Researcher: Which surface of the divalent-cation tolerance protein CutA, from Comamonadaceae, does this antibody Fv cover?

The target is: MQDRREDHILTVTTTVASLDQARALAALIMDRRLAACVQLDAIAASLYRWQGELCEEPEVRLSIKTVPGQEAALEALFAQHHPYELPQFLAGTQAASAAYARWVREAVISG

The starting binder is: VH: QVQLQQSGPRLVRPSQTLSLTCAISGDSITNADYSWNWIRQSPSRGLEWLGYTNYQRRWRNDYAVSVKSRITVNPDTSRNQFTLQLNSVTPEDTALYYCARLYVYGAKYYWGQGTLVTVSS VL: QSALTQPASVSGSPGQSITISCTGTSSDNVDIDLVSWYQQHPDKAPKVLLYYANKRPSGVSSRFSGSKSGNTASLTISGLQAEDQADYHCSSLLSFMVVVFGGGTKLTVL

Predicted complex (target, then binder):
């Protein structure tokens, strides 16, 4: 597989407490044309340690498909609108099919 | 249907602590989609948001700058209620006090019935 | 001074349309997209008319509509009626869950 830079997309993941919160945050991302797509997944349980206690709670994941270079804009949106005090922000680039990468670029750029 | 029922004194003397309680039915105080707020209204200040409590993985609070040094909003999960404590009151704290449930992205207010509190000797 | 500015009063005659503005100050991070509008009659709690600038809850008359432009949200009341005489408040967020209200607008129906 050829590794072409224009055929890379940016994926950003975060989590929130409910589907309703996830839809609201996703709508803000889409309305500002910061992503081509935001996928929402139920997380049956997140286990983590906080202040010495093991916590367990369900969450909803947002998987944001966008272009490289949108990291700062998404971080700024999270700073103002993300429900968590310390939000997850995991970013990575991924090789994509040329048609899919073009669709993603056009969705973000054409807005 | 969510309902918010307020209780507390209507007269408080200057320098004392104003304490109000808001009891919740039809929803849980731990519902992460909603914040639990105190708002007051007076002729000179209009509607003034005072502060909230909200459960997002842990309890969170924030308060209006104007009262931040004197205010506490406390949840009580066992009674499904929350309280306002405003210390060192003056006559300028005389107002109609509301508790309210807000959707965390704003807009979906559900208001208690209001409690007129007078601060005077 | 609030981070949201409203006119202190407006007036209109029955049947007319009136508009009430709600403007964010340039020094604050008020989100005009999240503006809500409330109607308040004497001795009653505020009642929501619009949210997210222009969305109308079920049960609210279509005579109430909202718009936004730049840093200003607007409430328009068409076909003004005597019972529209009330106080009108706007609100939004300075940051997540941190609320601000405008100063309020008294509407008089002549």

Modeller: It covers a patch of helices and loops, with adjoining strand residues. Structures and binding changes alike are computed for each variant, not measured. Numbering is sequential along each chain, and only steps that improve on the best design so far carry forward.

Researcher: Which direction does binding move with phenylalanine in place of heavy-chain Asp33, glutamine in place of heavy-chain Arg60 and leucine in place of light-chain Phe96?

Modeller: Downward, by prediction. Asp33 hydrogen-bonds to target Ser18 and Gln21, while Arg60 and Phe96 engage target Pro83. The variant cannot be placed reliably, and no single mutation takes the blame.

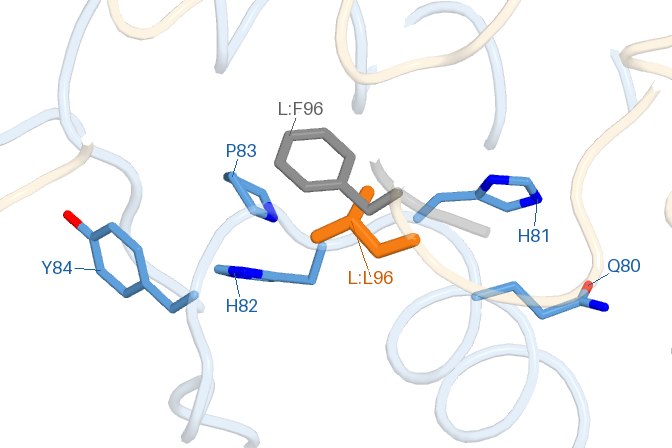
Leucine (orange) in place of light-chain Phe96 (gray), with target Gln80 to Tyr84 (blue). Only one of the repeated predictions is pictured each time, with dashes for its possible hydrogen bonds; the description keeps to bonds found in a majority of the models.

Researcher: What happens with aspartate in place of heavy-chain Tyr103 and leucine in place of heavy-chain Tyr105?

Modeller: Predicted binding stays about level. Position 103 loses its hydrogen bond to target Asp20's backbone, while Leu105 keeps tyrosine's packing against target Ala24 and His81.

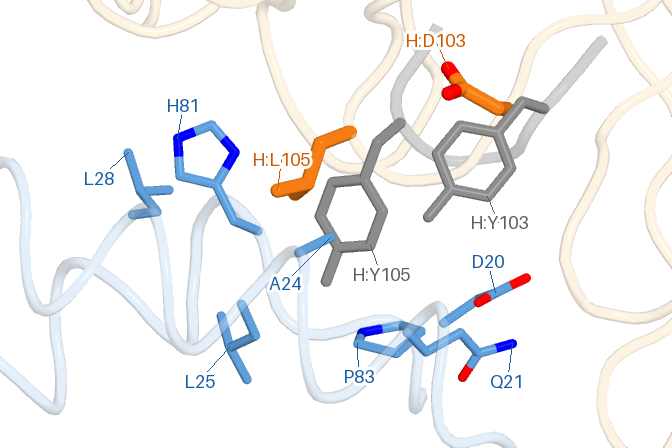
Aspartate and leucine in place of heavy-chain Tyr103 and Tyr105, with target Asp20, Ala24 and His81.

Researcher: Is binding impaired by valine in place of heavy-chain Ala32 and histidine in place of light-chain Ser95?

Modeller: No, it is predicted to improve, so both carry forward. Val32 keeps the backbone hydrogen bond to target Gln21. His95 rests against target Gln80, which serine only grazes, and light-chain Leu94 gains a backbone hydrogen bond there. Either mutation could be responsible.

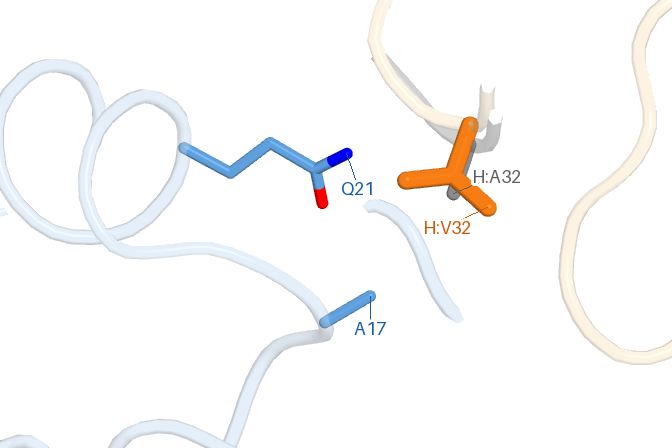
Valine in place of heavy-chain Ala32, with target Ala17 and Gln21.

Researcher: Do tyrosine in place of heavy-chain Asp33 and phenylalanine in place of light-chain Asp31 push affinity up or down?

Modeller: Far down, as modelled, with no dependable pose. Aromatic rings cannot reproduce Asp31's salt bridge to target Arg32, and may disrupt Asp33's hydrogen bonds to target Ser18 and Gln21.

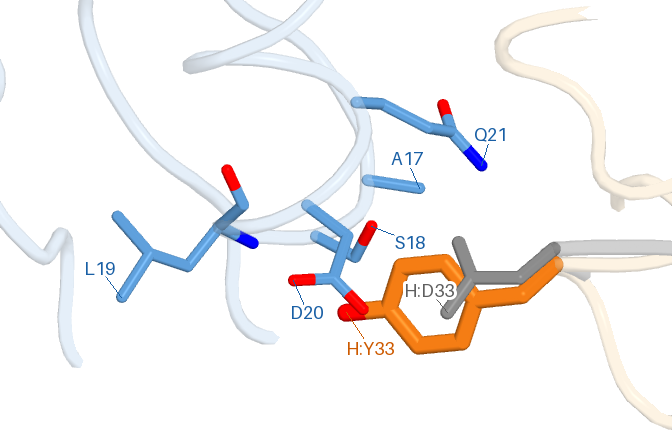
Tyrosine in place of heavy-chain Asp33, overlaid on the earlier pose, with target Ser18, Asp20 and Gln21.

Researcher: Should leucine in place of heavy-chain Tyr105, alone, count as a gain-of-binding mutation?

Modeller: Yes, it gains predicted binding and is kept. Leucine gives up contact with target Gln21 and a hydrogen bond to target His81's backbone, but still meets target Ala24, Leu28 and His81. Light-chain Leu34 now touches that histidine, while light-chain Phe96 leaves it. A smaller hydrophobic side chain apparently fits better.

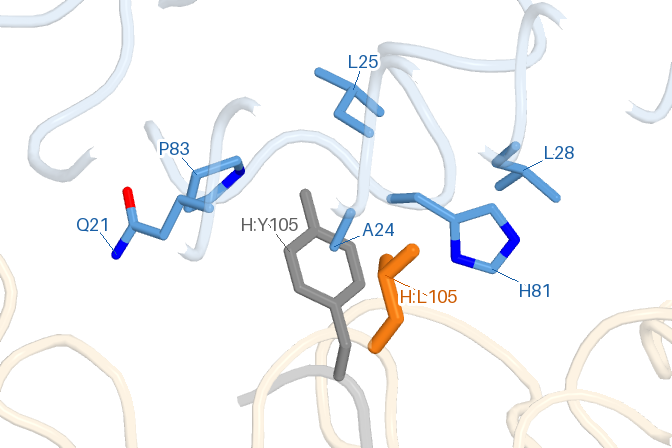
Leucine in place of heavy-chain Tyr105, with target Ala24, Leu28 and His81.

Researcher: Could phenylalanine in place of heavy-chain Tyr109 and valine in place of light-chain Leu94 cost some grip?

Modeller: Yes, the modelled grip loosens greatly. Position 94 loses its backbone hydrogen bond to target Gln80, while neither residue at 109 consistently touches the target. This pairing cannot separate their effects.

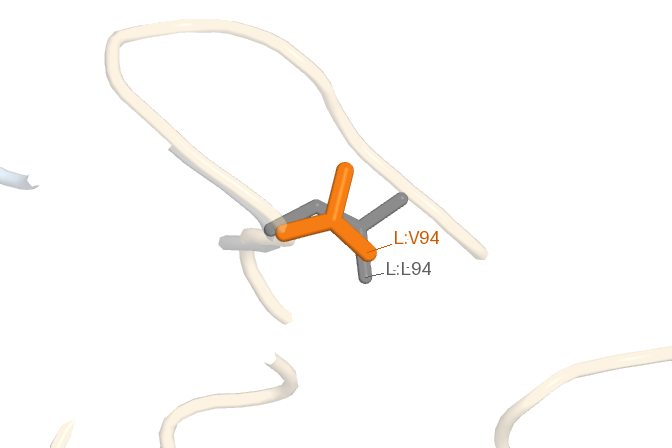
Valine in place of light-chain Leu94, with no target residue near enough to draw.

Researcher: Which way does binding move with threonine in place of heavy-chain Gln56?

Modeller: The prediction stays roughly flat. A hydrogen bond to target Gln21 gives way to packing against target Tyr84, and heavy-chain Arg57 loses its hydrogen bond to target Tyr48. The new packing may offset those losses.

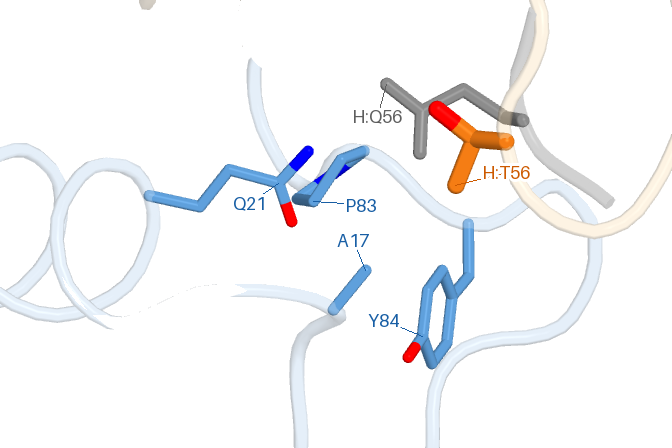
Threonine in place of heavy-chain Gln56, with target Gln21 and Tyr84.

Researcher: What happens with only phenylalanine in place of heavy-chain Tyr109?

Modeller: Predicted binding falls sharply. Neither ring makes lasting target contact, and although heavy-chain contacts shift around target Asp20 and Gln21, they do not clearly explain the drop. Tyrosine's hydroxyl may support the loop's shape.

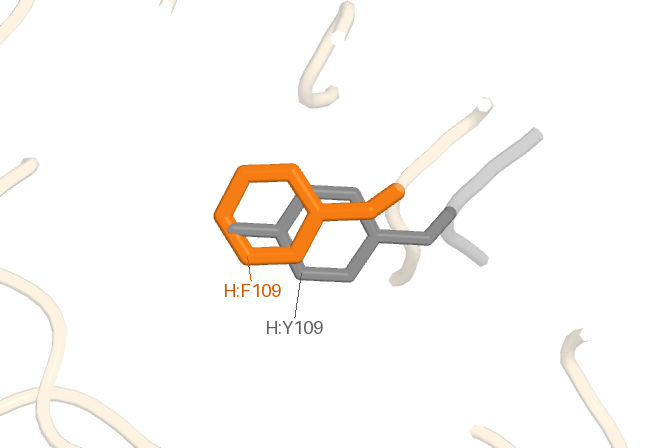
Phenylalanine in place of heavy-chain Tyr109, with no target residue near enough to draw.

Researcher: Is binding impaired by asparagine in place of Asp33, leucine in place of Arg60 and valine in place of Leu105, all heavy-chain?

Modeller: Yes, severely in the prediction, and the pose is uncertain. The original residues hydrogen-bond to target Ser18, hydrogen-bond to target Pro83's backbone and cover the patch around target Leu28, respectively. Disturbing any of these could contribute.

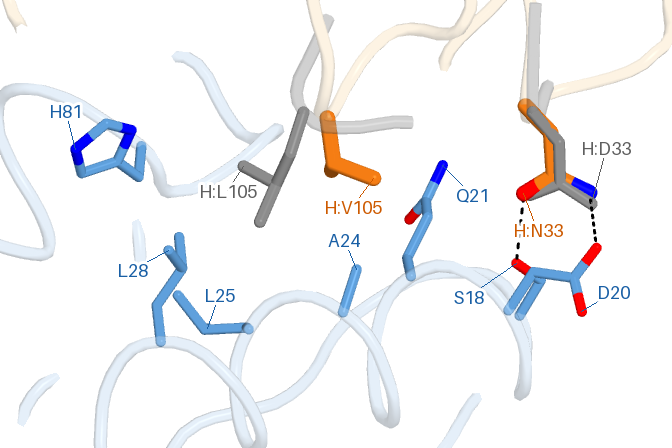
Asparagine and valine in place of heavy-chain Asp33 and Leu105, with target Ser18, Ala24 and Leu28.

Researcher: Does affinity go up or down with arginine in place of heavy-chain Tyr103, aspartate in place of light-chain Asn29 and tyrosine in place of light-chain Leu34?

Modeller: Computed affinity goes far down. Arg103 trades a hydrogen bond for a salt bridge with target Asp20, and Tyr34 reaches target Leu28 as well as His81. However, light-chain positions 29 and 94 lose their backbone hydrogen bonds to target Gln80, which may outweigh those additions.

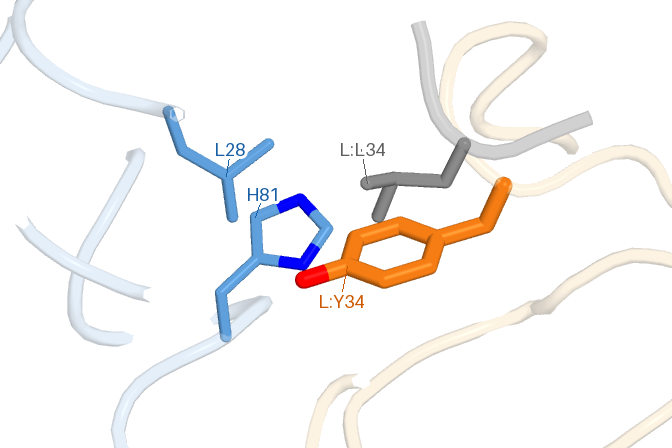
Tyrosine in place of light-chain Leu34, with target Leu28 and His81.

Researcher: Is binding gained with leucine in place of Asp33, valine in place of Leu93 and proline in place of Phe96, all light-chain?

Modeller: No, predicted binding declines. Leu33 forfeits a salt bridge to target Arg32. Pro96, lacking a backbone NH, loses the hydrogen bond with target Gln80, and its packing moves off target Pro83. Val93 adds a backbone hydrogen bond to that glutamine, apparently too little compensation.

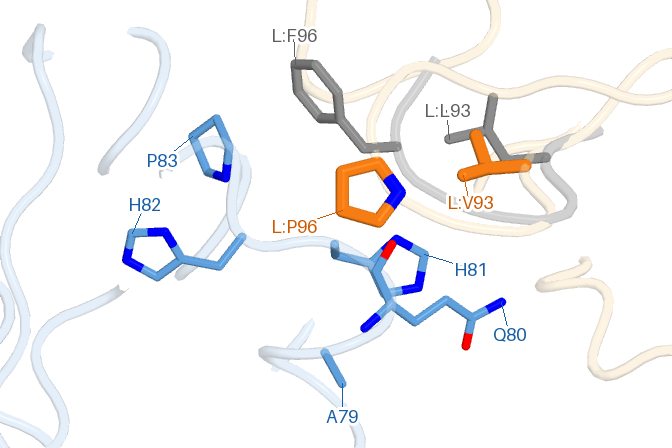
Valine and proline in place of light-chain Leu93 and Phe96, with target Ala79 to Pro83.

Researcher: Could alanine in place of light-chain Leu34 loosen the grip?

Modeller: Yes, a large loss is predicted, with no trustworthy pose. Leucine lies against target His81, and alanine is probably too short to fill that space.

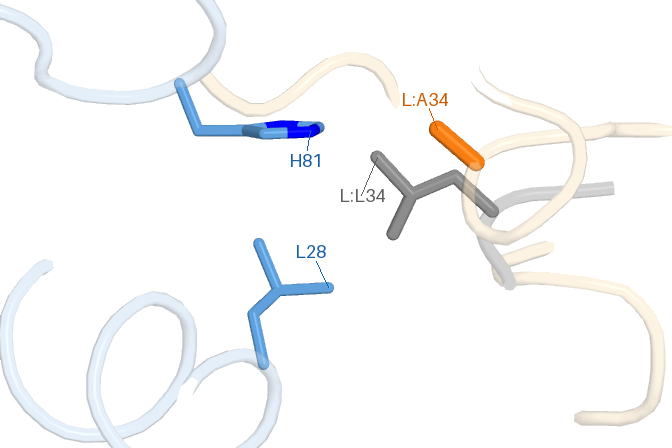
Alanine in place of light-chain Leu34, with target Leu28 and His81.

Researcher: Where does binding move with valine in place of Leu94, serine in place of His95 and tryptophan in place of Phe96, all light-chain?

Modeller: Upward, by prediction, and all three carry forward. Positions 94 and 96 keep their backbone hydrogen bonds to target Gln80, while Ser95 gives up most of histidine's contact there. Tryptophan's larger ring may cover target Pro83 better, but its contribution is not isolated.

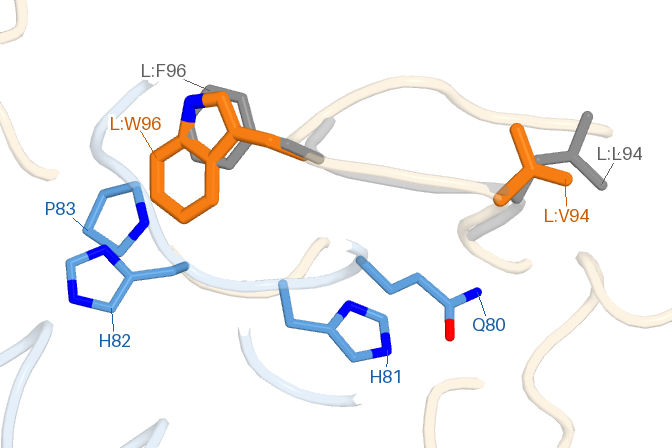
Valine and tryptophan in place of light-chain Leu94 and Phe96, with target Gln80 to Pro83.

Researcher: What happens with threonine in place of heavy-chain Gln56 and tyrosine in place of heavy-chain Arg57?

Modeller: Binding is expected to fall. Thr56 still hydrogen-bonds to target Gln21. Tyr57 gains hydrogen bonds to the backbone of target Ala17 and Pro58, but abandons target Tyr48 and Tyr84. Threonine alone is neutral in an earlier design, so losing arginine's packing seems the likelier cause.

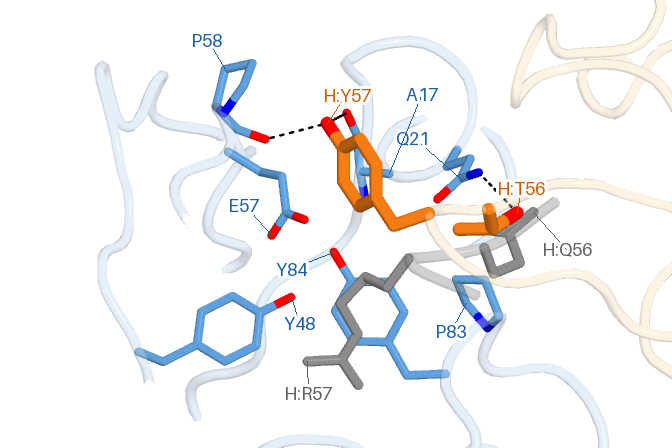
Threonine and tyrosine in place of heavy-chain Gln56 and Arg57, with target Ala17, Tyr48 and Tyr84.

Researcher: Is binding impaired by glycine in place of heavy-chain Arg60 and arginine in place of heavy-chain Tyr103?

Modeller: Yes, heavily, as modelled. Glycine loses the hydrogen bond to target Pro83's backbone and the contact with target Glu85. Arg103 forms a salt bridge with target Asp20, again without rescuing the combination.

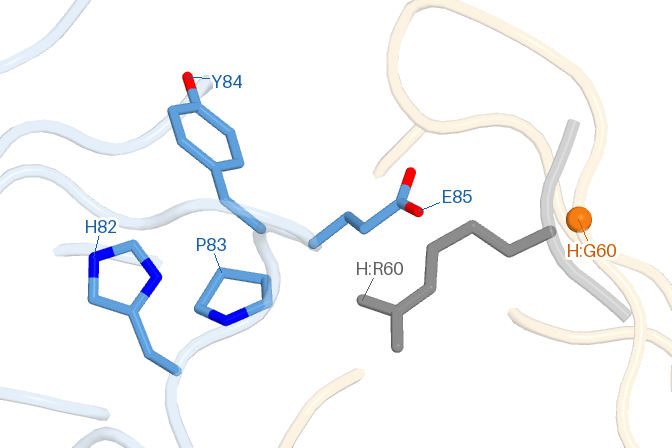
Glycine in place of heavy-chain Arg60, with target Pro83 and Glu85.

Researcher: Does leucine in place of light-chain Trp96 push affinity up or down?

Modeller: Predicted affinity drops steeply. Leucine still touches target Pro83, but light-chain positions 94 and 96 lose their backbone hydrogen bonds to target Gln80. An aromatic ring may hold this loop in position.

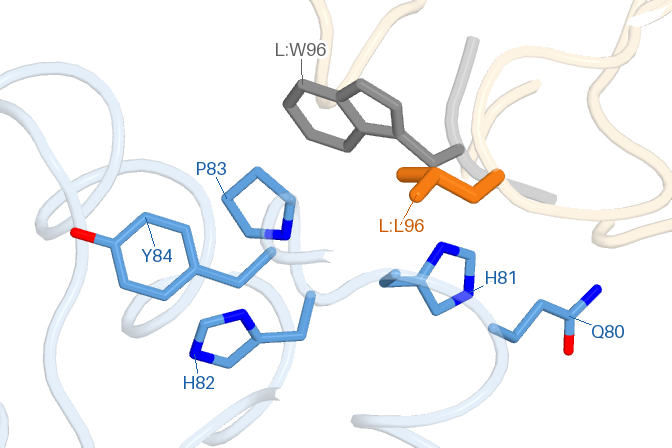
Leucine in place of light-chain Trp96, with target Gln80 to Tyr84.

Researcher: Which design comes out best overall?

Modeller: The one with heavy-chain Val32 and Leu105 and light-chain Val94 and Trp96, with light-chain Ser95 restored. Its predicted binding is far better than the start's, with moderate confidence in the interface.

Its sequence is: VH: QVQLQQSGPRLVRPSQTLSLTCAISGDSITNVDYSWNWIRQSPSRGLEWLGYTNYQRRWRNDYAVSVKSRITVNPDTSRNQFTLQLNSVTPEDTALYYCARLYVLGAKYYWGQGTLVTVSS VL: QSALTQPASVSGSPGQSITISCTGTSSDNVDIDLVSWYQQHPDKAPKVLLYYANKRPSGVSSRFSGSKSGNTASLTISGLQAEDQADYHCSSLVSWMVVVFGGGTKLTVL

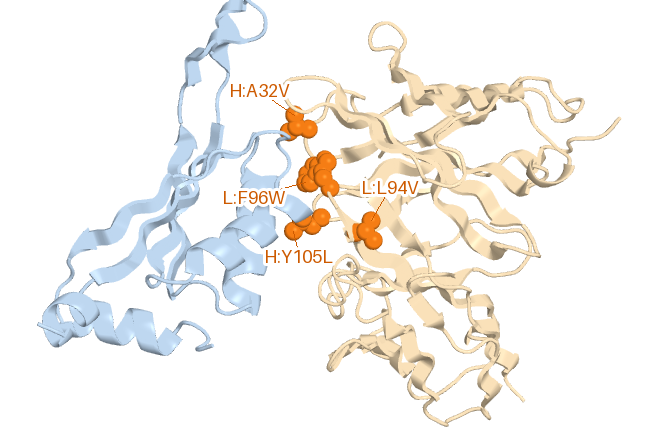
The final complex, with target pale blue, binder pale orange and side chains differing from the start as orange spheres.

Researcher: What does this target want from a binder?

Modeller: The predictions favor leucines at heavy-chain 105, against target Ala24, Leu28 and His81, and at light-chain 34, against the same histidine. They favor an aromatic residue at light-chain 96 over target Pro83, with light-chain backbone hydrogen bonds to target Gln80.

Combined mutations suggest, less firmly, keeping light-chain Asp31 and Asp33 beside target Arg32, heavy-chain Asp33 beside target Ser18, and heavy-chain Arg57 and Arg60 along target Pro83 to Glu85. The predictions argue against alanine at light-chain 34, leucine at light-chain 96, and removing the hydroxyl of heavy-chain Tyr109, even though that residue has no consistent target contact.